# Building a minibinder against septicolysin, one edit at a time

The target is septicolysin, a bacterial protein; the sequence shown may be one domain of it: MKLAEALILRSDLQKRIEQLKNRLRNNVMVQEGEKPSEEPDVLLEELDDCLLELTDIIKRINKTNNATKFNKEWTLADALAERDKLWEKRLVLSHITEAASVKQDRYSRTEIKYISVVNVKELQKQIDKLSKEYRELDTKIQGLNWTIDLI

The binder is a 65-residue helical minibinder, and it starts here: VDKEFRNSARFRSGVRESIEMYREYIREFREDIASGELSPEQVKAERELIEELLAQIRELRQQLQ

A model of the two together, with the target as the first chain:
């Protein structure tokens, strides 16, 4: 199986586990004299099967990411960490830009004077640069994920 | 991936999500090129990324047929 197919399977198993958790929560208590819509023991067995499969796929994904060369300096695992860094920085700068913009609007409608201590225009330029770097890196990661086999 | 999962609605949905993400990347790269702010070398590099994404979309669409 391709690494990208394994990543889709991992995501599917995670979603199935969340759904099973909700189904269990809804079926552990019933009115006296009634039966649950689904048997908790059956749901628990399905949950165990999903957790075993998820654990196996996670271990194999991690092994594949660590064993795969992405470029001269990086494994695929390193590339994923660098991509995640770009995403997190972009997210933080976006929140800062929103906070500075909301405060300007709110205070401009009052008699209290406040000023921004951050350059919103420069932050937006950095956000745009980070978005581009993320796309470029992720395009290469996605291409590699579809070409390599899961160990 | 086993044949049953590969044919599943969940797998097909995951493939469609990948295609949609690649279309968004292509749109953004094209906007970047259209800005007129890139060097010829940067334009060439981004066009190569677009072609890679288009090739991946074609492969994924064939898997959904």
């Amino acid at each position: 199986m391709k690494l990208a197919e394994a990543l889709i399977l991992r995501s599917d198993l995670q979603k199935r586990i969340e759904q099973l958790k909700n189904r269990l929560r809804n079926n552990v208590m019933v009115q006296e004299g009634e039966k649950p819509s689904e048997e908790p023991d059956v749901l628990l067995e399905e949950l165990d099967d999903c957790l075993l499969e998820l654990t196996d796929i996670i271990k194999r994904i991690n092994k594949t990411n660590n064993a795969t060369k992405f470029n001269k300096e990086w494994t695929l695992a390193d590339a994923l960490a660098e991509r995640d860094k770009l995403w997190e920085k972009r997210l933080v700068l976006s929140h800062i830009t929103e906070a500075a913009s909301v405060k300007q609007d709110r205070y401009s409608r009052t008699e209290i004077k406040y000023i921004s201590v951050v350059n919103v225009k420069e932050l937006q330029k950095q956000i745009d640069k980070l978005s581009k770097e993320y796309r470029e890196l992720d395009t290469k990661i996605q291409g590699l994920n579809w070409t390599i086999d899961l160990i | 991936v086993d044949k049953e999962f590969r044919n599943s609605a969940r797998f097909r949905s995951g493939v469609r999500e990948s295609i949609e993400m690649y279309r968004e990347y292509i749109r953004e790269f094209r906007e970047d090129i259209a800005s007129g702010e890139l060097s010829p070398e940067q334009v060439k590099a981004e066009r190569e990324l677009i072609e890679e994404l288009l090739a991946q979309i074609r492969e994924l669409r064939q898997q959904l047929q």

The target site has two helical parts: an early stretch from E5 to D12, and a later one from K132 to W146. The loop residues M1 and K2 sit at its edge. It mixes greasy surface (I8, L9, W146) with many charges (E5, D12, K132, R135, E136, K140).

The binder meets it with three helices. F5 and F11 cover the early stretch, Y25 and F29 lie along R135, and L49, L53 and L60 line the later helix. Charged residues such as R6, E28 and E46 pair with opposite charges around them.

Every structure and every outcome below is computed by a prediction model; none has been measured in a laboratory.

## V1E

V1 sits in the loop at the binder's start, where it makes only marginal contact with the target's M1. The edit swaps a small greasy side chain for an acid.

The short version for V1E: likely no change in predicted binding. The current lead stays as it is. E1 holds no lasting contact, while the binder's neighboring D2 now rests against M1. The likely reason is that V1 contributed little to begin with.

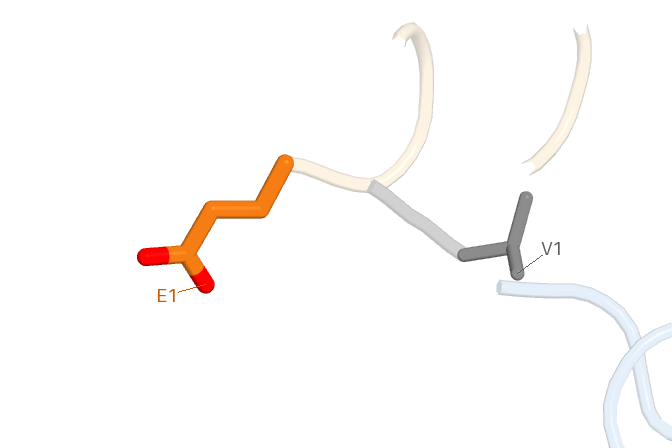
V1E close-up, old side chain gray and new one orange, with the old binder laid onto the new pose and no target residue near enough to be drawn. Only one of the repeated predictions is pictured each time, with dashes for its possible hydrogen bonds; only those that persist from model to model count as bonds in the text.

## V1W with E17D

This candidate puts a large aromatic at position 1 and shortens the acid at position 17. V1 grazes the target's M1, and E17, on helix 2, grazes its K15.

V1W with E17D is likely neutral for binding the target, relative to the current lead, which is kept. W1 does reach M1 and E53, while D17 loses its slight contact with K15. The added contact at this edge does not appear to buy a predicted gain.

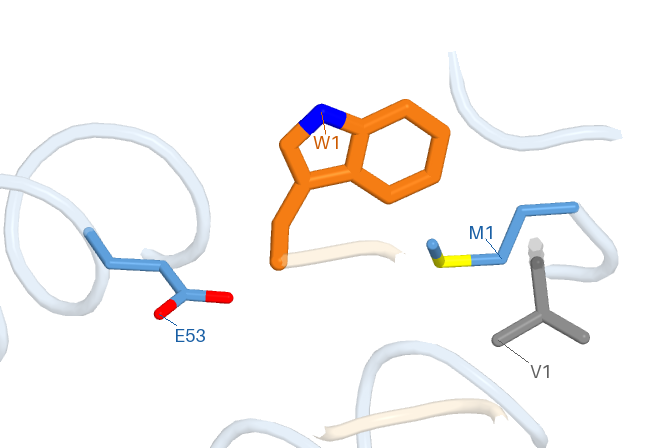
V1W close-up with the target's M1 and E53, the old binder laid onto the new pose.

## R10A with A45F

R10, on helix 2, forms a salt bridge with the target's D12 but also sits close to R16, a like charge. A45, on helix 3, has no steady contact. One edit trims a long charged side chain; the other adds an aromatic.

Once R10A and A45F are made, the interaction with the target is predicted to be strengthened, and this candidate becomes the current lead. A10 still touches D12, and F45 now lies against E136. Elsewhere, Y22 gains an H-bond to Q142, and Q56 reaches W146. Relief from the R16 repulsion and the new aromatic contact could both help, but the two edits are not separated.

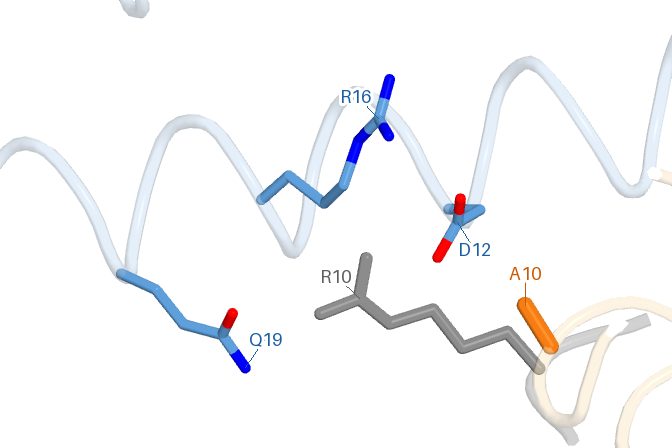
R10A close-up with the target's D12, R16 and Q19.

## F5Y

F5, on helix 1, nestles against the target's I8 and L9. The edit keeps the ring and adds a hydroxyl.

The short version for F5Y: likely worse binding, by prediction, so the current lead stands. Y5 keeps L9 but loses I8, and the contact between the binder's Q56 and W146 also disappears. A polar group probably suits this greasy patch less well than a plain ring.

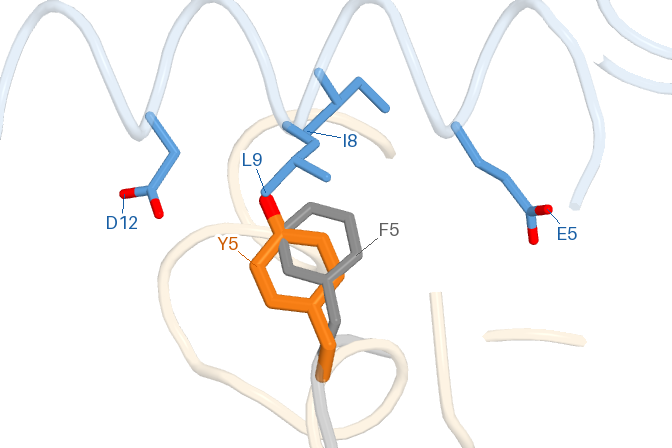
F5Y close-up with the target's E5, I8, L9 and D12.

## F11E with L49V

F11, on helix 2, covers the target's E5 and I8. L49, on helix 3, spans E136, T139 and K140. The first edit replaces an aromatic with an acid; the second shortens a greasy side chain.

F11E with L49V is likely strongly detrimental to binding the target, relative to the current lead, which is kept. The model no longer settles on a trustworthy placement, so there are no new contacts to read. An acid facing E5 and greasy I8 is a plausible culprit, but L49V was changed too and may share the blame.

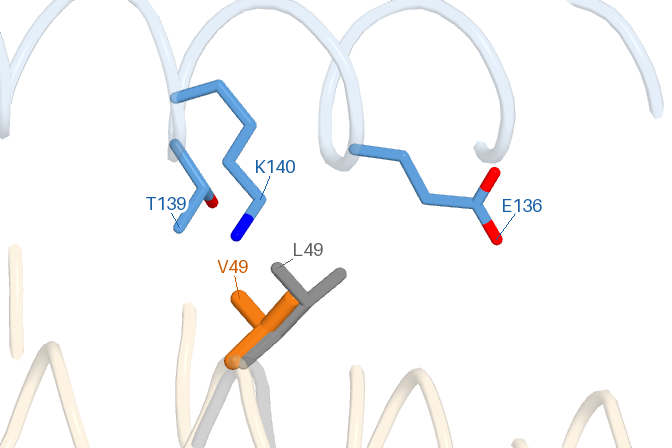
L49V close-up with the target's E136, T139 and K140, the variant laid onto the earlier design's pose.

## Y25Q

Y25, on helix 2, lies against the target's R135 and D138 and H-bonds to D138. Glutamine remains polar but has no ring.

Once Y25Q is made, the interaction with the target is predicted to be severely undermined, and the current lead stays. Again the model offers no reliable placement. Because this edit stands alone, the loss can be assigned to it: the aromatic ring probably matters here in a way that polarity alone cannot replace.

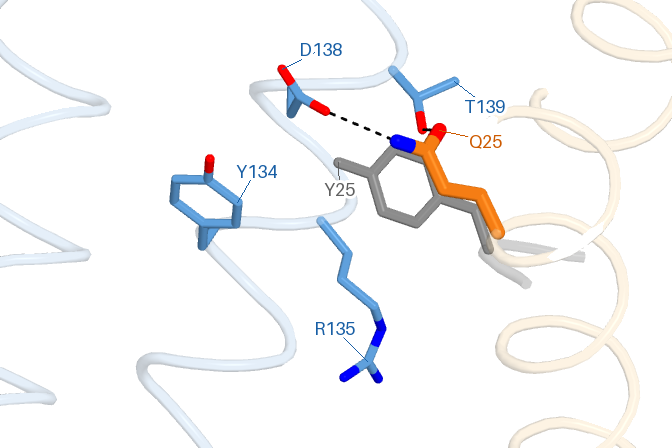
Y25Q close-up with the target's Y134, R135, D138 and T139.

## V15H

V15, on helix 2, sits at the fringe of the target's I8 and W146. Histidine is larger and more polar.

The short version for V15H: likely worse binding, by prediction; the current lead is unchanged. H15 makes a firmer contact with W146, and D32 gains one with K132, yet F11 loses its hold on I8. A bulkier, more polar side chain may disturb the greasy contacts nearby.

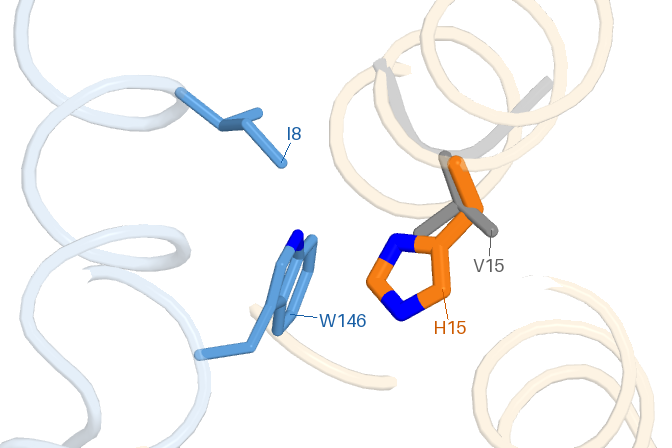
V15H close-up with the target's I8 and W146.

## F29Y with L60K

F29, on helix 2, rests on the target's R135 and E136. L60, near the end of helix 3, covers W146. One edit adds a hydroxyl, the other a positive charge.

F29Y with L60K is likely detrimental to binding the target, relative to the current lead, which stays. Y29 keeps its old contacts and adds H-bonds to T139 and to the backbone of R135; K60 still touches W146. But Y22 loses its H-bonds to Q142 and W146, and F45 leaves E136. Local gains may not repay those losses, and the edits cannot be judged separately.

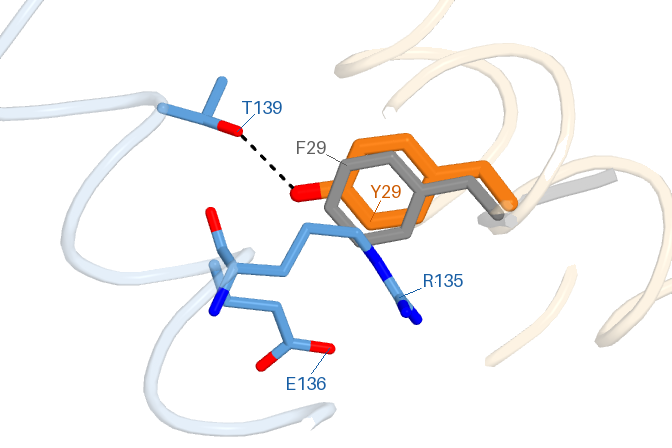
F29Y close-up with the target's R135, E136 and T139.

## V1L

In the current lead, V1 has no steady contact with the target. Leucine is slightly larger and just as greasy.

Once V1L is made, the interaction with the target is predicted to be preserved as in the current lead, which is retained. L1 finds no steady contact either, which fits a position with little influence.

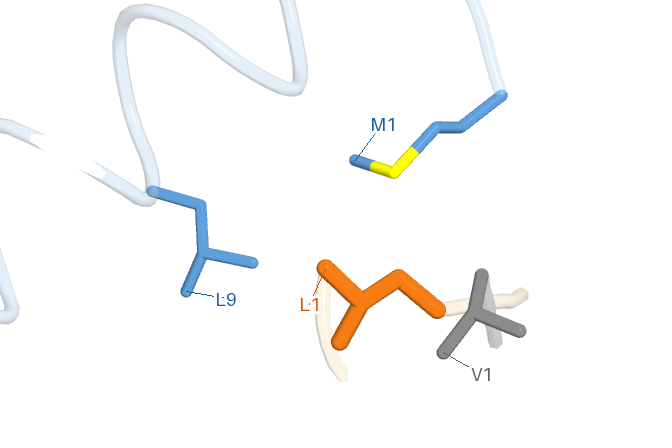
V1L close-up with the target's M1 and L9.

## D32E

D32, at the far end of helix 2, forms a salt bridge with the target's R135. Glutamate carries the same charge on a longer side chain.

The short version for D32E: likely no change in predicted binding, and the current lead remains. E32 keeps the salt bridge and also touches K132. The preserved negative charge probably explains why the swap is tolerated.

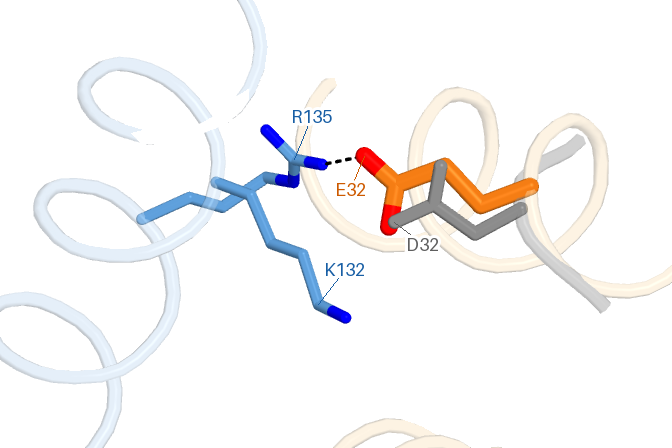
D32E close-up with the target's K132 and R135.

## V1A, E52K and L60D

V1 has no steady contact. E52, on helix 3, forms a salt bridge with the target's K140, and L60 covers W146. The edits shrink the first, reverse the charge of the second and make the third acidic.

V1A, E52K and L60D together are likely detrimental to binding the target, relative to the current lead, which is kept. A1 and K52 hold no steady contact, while D60 still touches W146. Losing the K140 salt bridge, with a like charge in its place, is a reasonable suspect, though L60D could contribute as well.

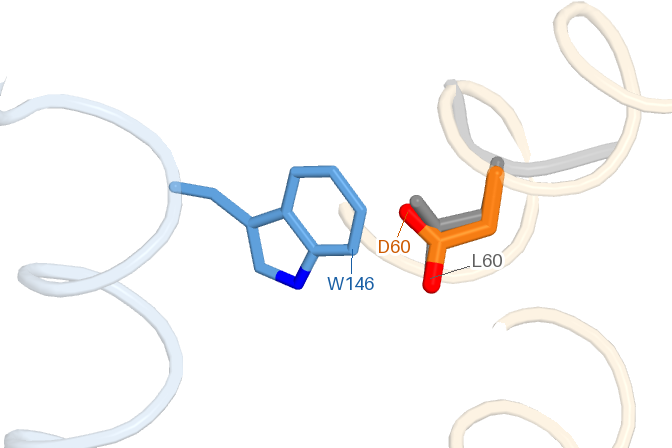
L60D close-up with the target's W146.

## F5Y, E28D and L60H

F5 covers the target's I8 and L9, E28 on helix 2 both touches and salt-bridges R135, and L60 covers W146. This candidate returns to tyrosine at position 5, shortens the acid and places histidine at position 60.

Once F5Y, E28D and L60H are made, the interaction with the target is predicted to be undermined, and the current lead stands. Y5 H-bonds to the backbone of L9 but again loses I8. D28 and H60 keep their partners, while Y22 loses its H-bond to Q142 and Q56 its contact with W146. F5Y also looked unfavorable alone, so it may account for part of this result.

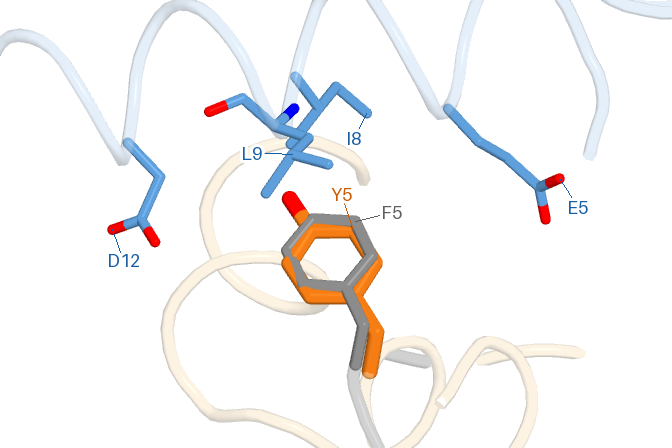
F5Y close-up with the target's E5, I8, L9 and D12.

## Y22F

Y22, on helix 2, lies against the target's Q142 and H-bonds to both Q142 and W146. The edit removes only the hydroxyl.

The short version for Y22F: likely better binding, by prediction, and this candidate becomes the current lead. F22 keeps its contact with Q142 and gives up both H-bonds. The contacts do not explain the gain; perhaps the hydroxyl cost more to strip of water than its H-bonds returned.

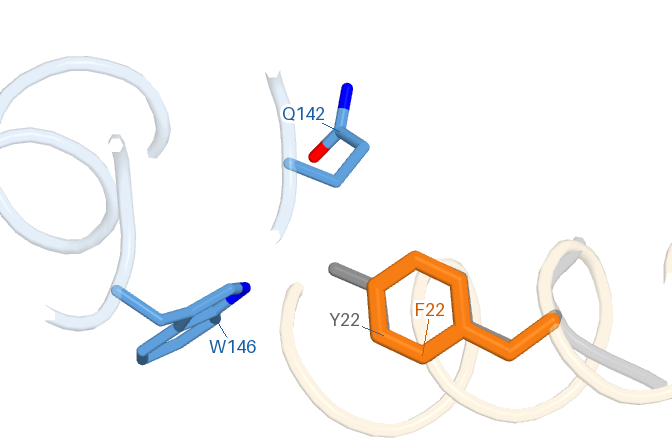
Y22F close-up with the target's Q142 and W146.

## F11Y, E28D and E46N

F11 covers the target's E5 and I8; E28 salt-bridges R135; E46, on helix 3, salt-bridges K132 but lies near the like-charged E136. The edits add a hydroxyl, shorten an acid and neutralize another.

F11Y, E28D and E46N together are likely neutral for binding the target, relative to the current lead, which is kept. Y11 gains an H-bond to E5 but loses I8, D28 keeps its salt bridge, and N46 is left with marginal contacts. D32 gains a salt bridge with R135, so gains and losses may offset one another.

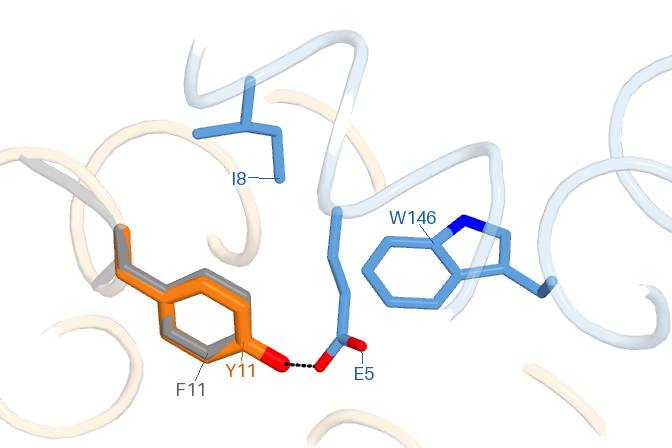
F11Y close-up with the target's E5, I8 and W146.

## E28T, E46D and E52Q

Three acids change here: E28, paired with the target's R135; E46, paired with K132 near E136; and E52, paired with K140. Two become neutral and one is shortened.

Once E28T, E46D and E52Q are made, the interaction with the target is predicted to be preserved as in the current lead, which stays. T28 still touches R135 without a salt bridge, D46 behaves like E46, and Q52 H-bonds to the backbone of T139. D32 now pairs with R135, which may compensate for the charge lost at position 28.

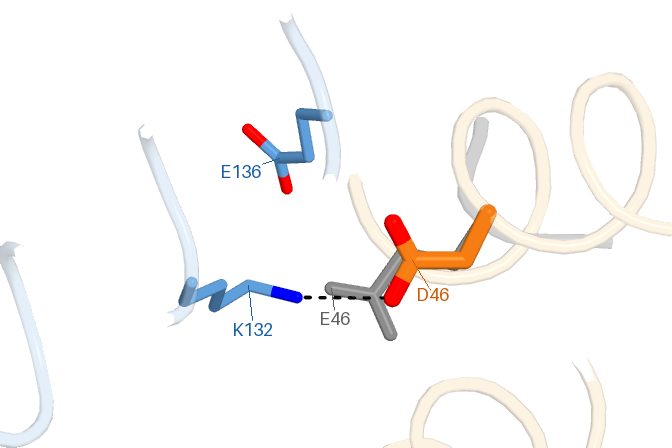
E46D close-up with the target's K132 and E136.

## F11Y, S18Y and Q56L

F11 covers the target's E5 and I8. S18, on helix 2, only grazes W146, and Q56, on helix 3, has slight contacts with T139, Q142, G143 and W146. Two positions become tyrosine, and the third becomes greasy.

The short version for F11Y, S18Y and Q56L: likely better binding, by prediction, and this candidate becomes the current lead. Y11 keeps both partners and adds an H-bond to E5. Y18 spreads over I8, Q142 and W146, L56 settles on W146, and D32 pairs with R135. Greater greasy and aromatic cover around W146 probably helps, though no single edit can claim the gain.

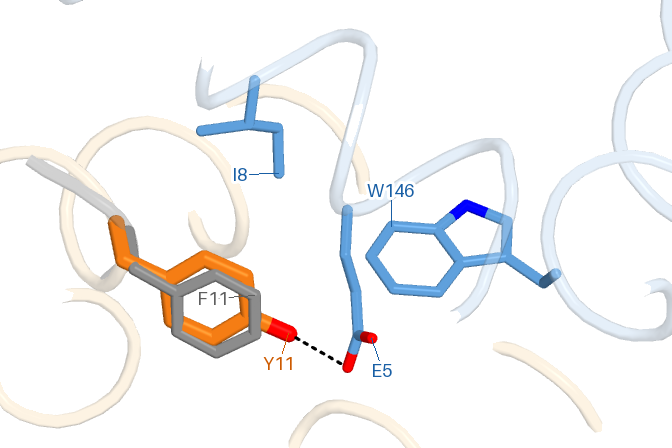
F11Y close-up with the target's E5, I8 and W146.

## The final design

The last current lead is the overall best, and its predicted binding is far better than the starting design's. It carries R10A, F11Y, S18Y, Y22F, A45F and Q56L: VDKEFRNSAAYRSGVREYIEMFREYIREFREDIASGELSPEQVKFERELIEELLALIRELRQQLQ

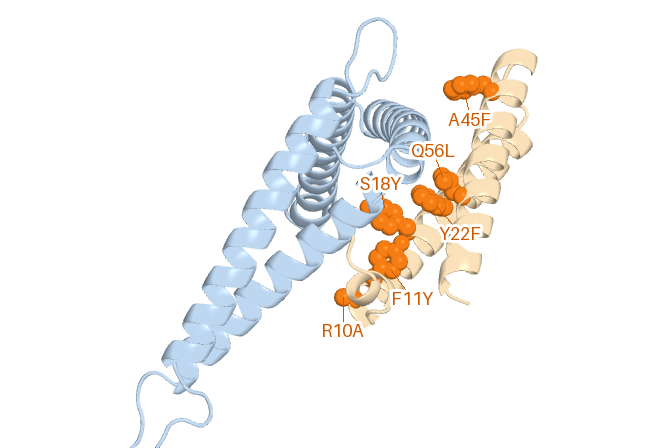
The whole final complex, target pale blue and binder pale orange, with side chains that differ from the start shown as orange spheres.

## What this target wants from a binder

The predictions favor a greasy, partly aromatic core ringed by well-placed charges. Against the target's I8 and L9, position 5 favors phenylalanine over tyrosine. Position 11 accepts tyrosine in some combinations, while an acid there is a risk, though it was tried only alongside L49V. Position 25 calls for its tyrosine; glutamine is predicted to be very costly.

Around W146 and Q142, phenylalanine at 22 is favored, and tyrosine at 18 and leucine at 56 belong to a favorable set. Histidine at 15 is best avoided. Leucine at 60 looks sensible, since its polar and charged replacements appear only in weaker candidates, but always with other edits.

Acids suit the neighborhood of K132, R135 and K140. Position 32 accepts either acid, and changes at 28 and 46 can be tolerated in combination. At 52, avoid lysine facing K140, with the caution that it was never tested alone. Position 1 matters little. Finally, an added H-bond is no guarantee of a better prediction: check what the rest of the interface gives up for it.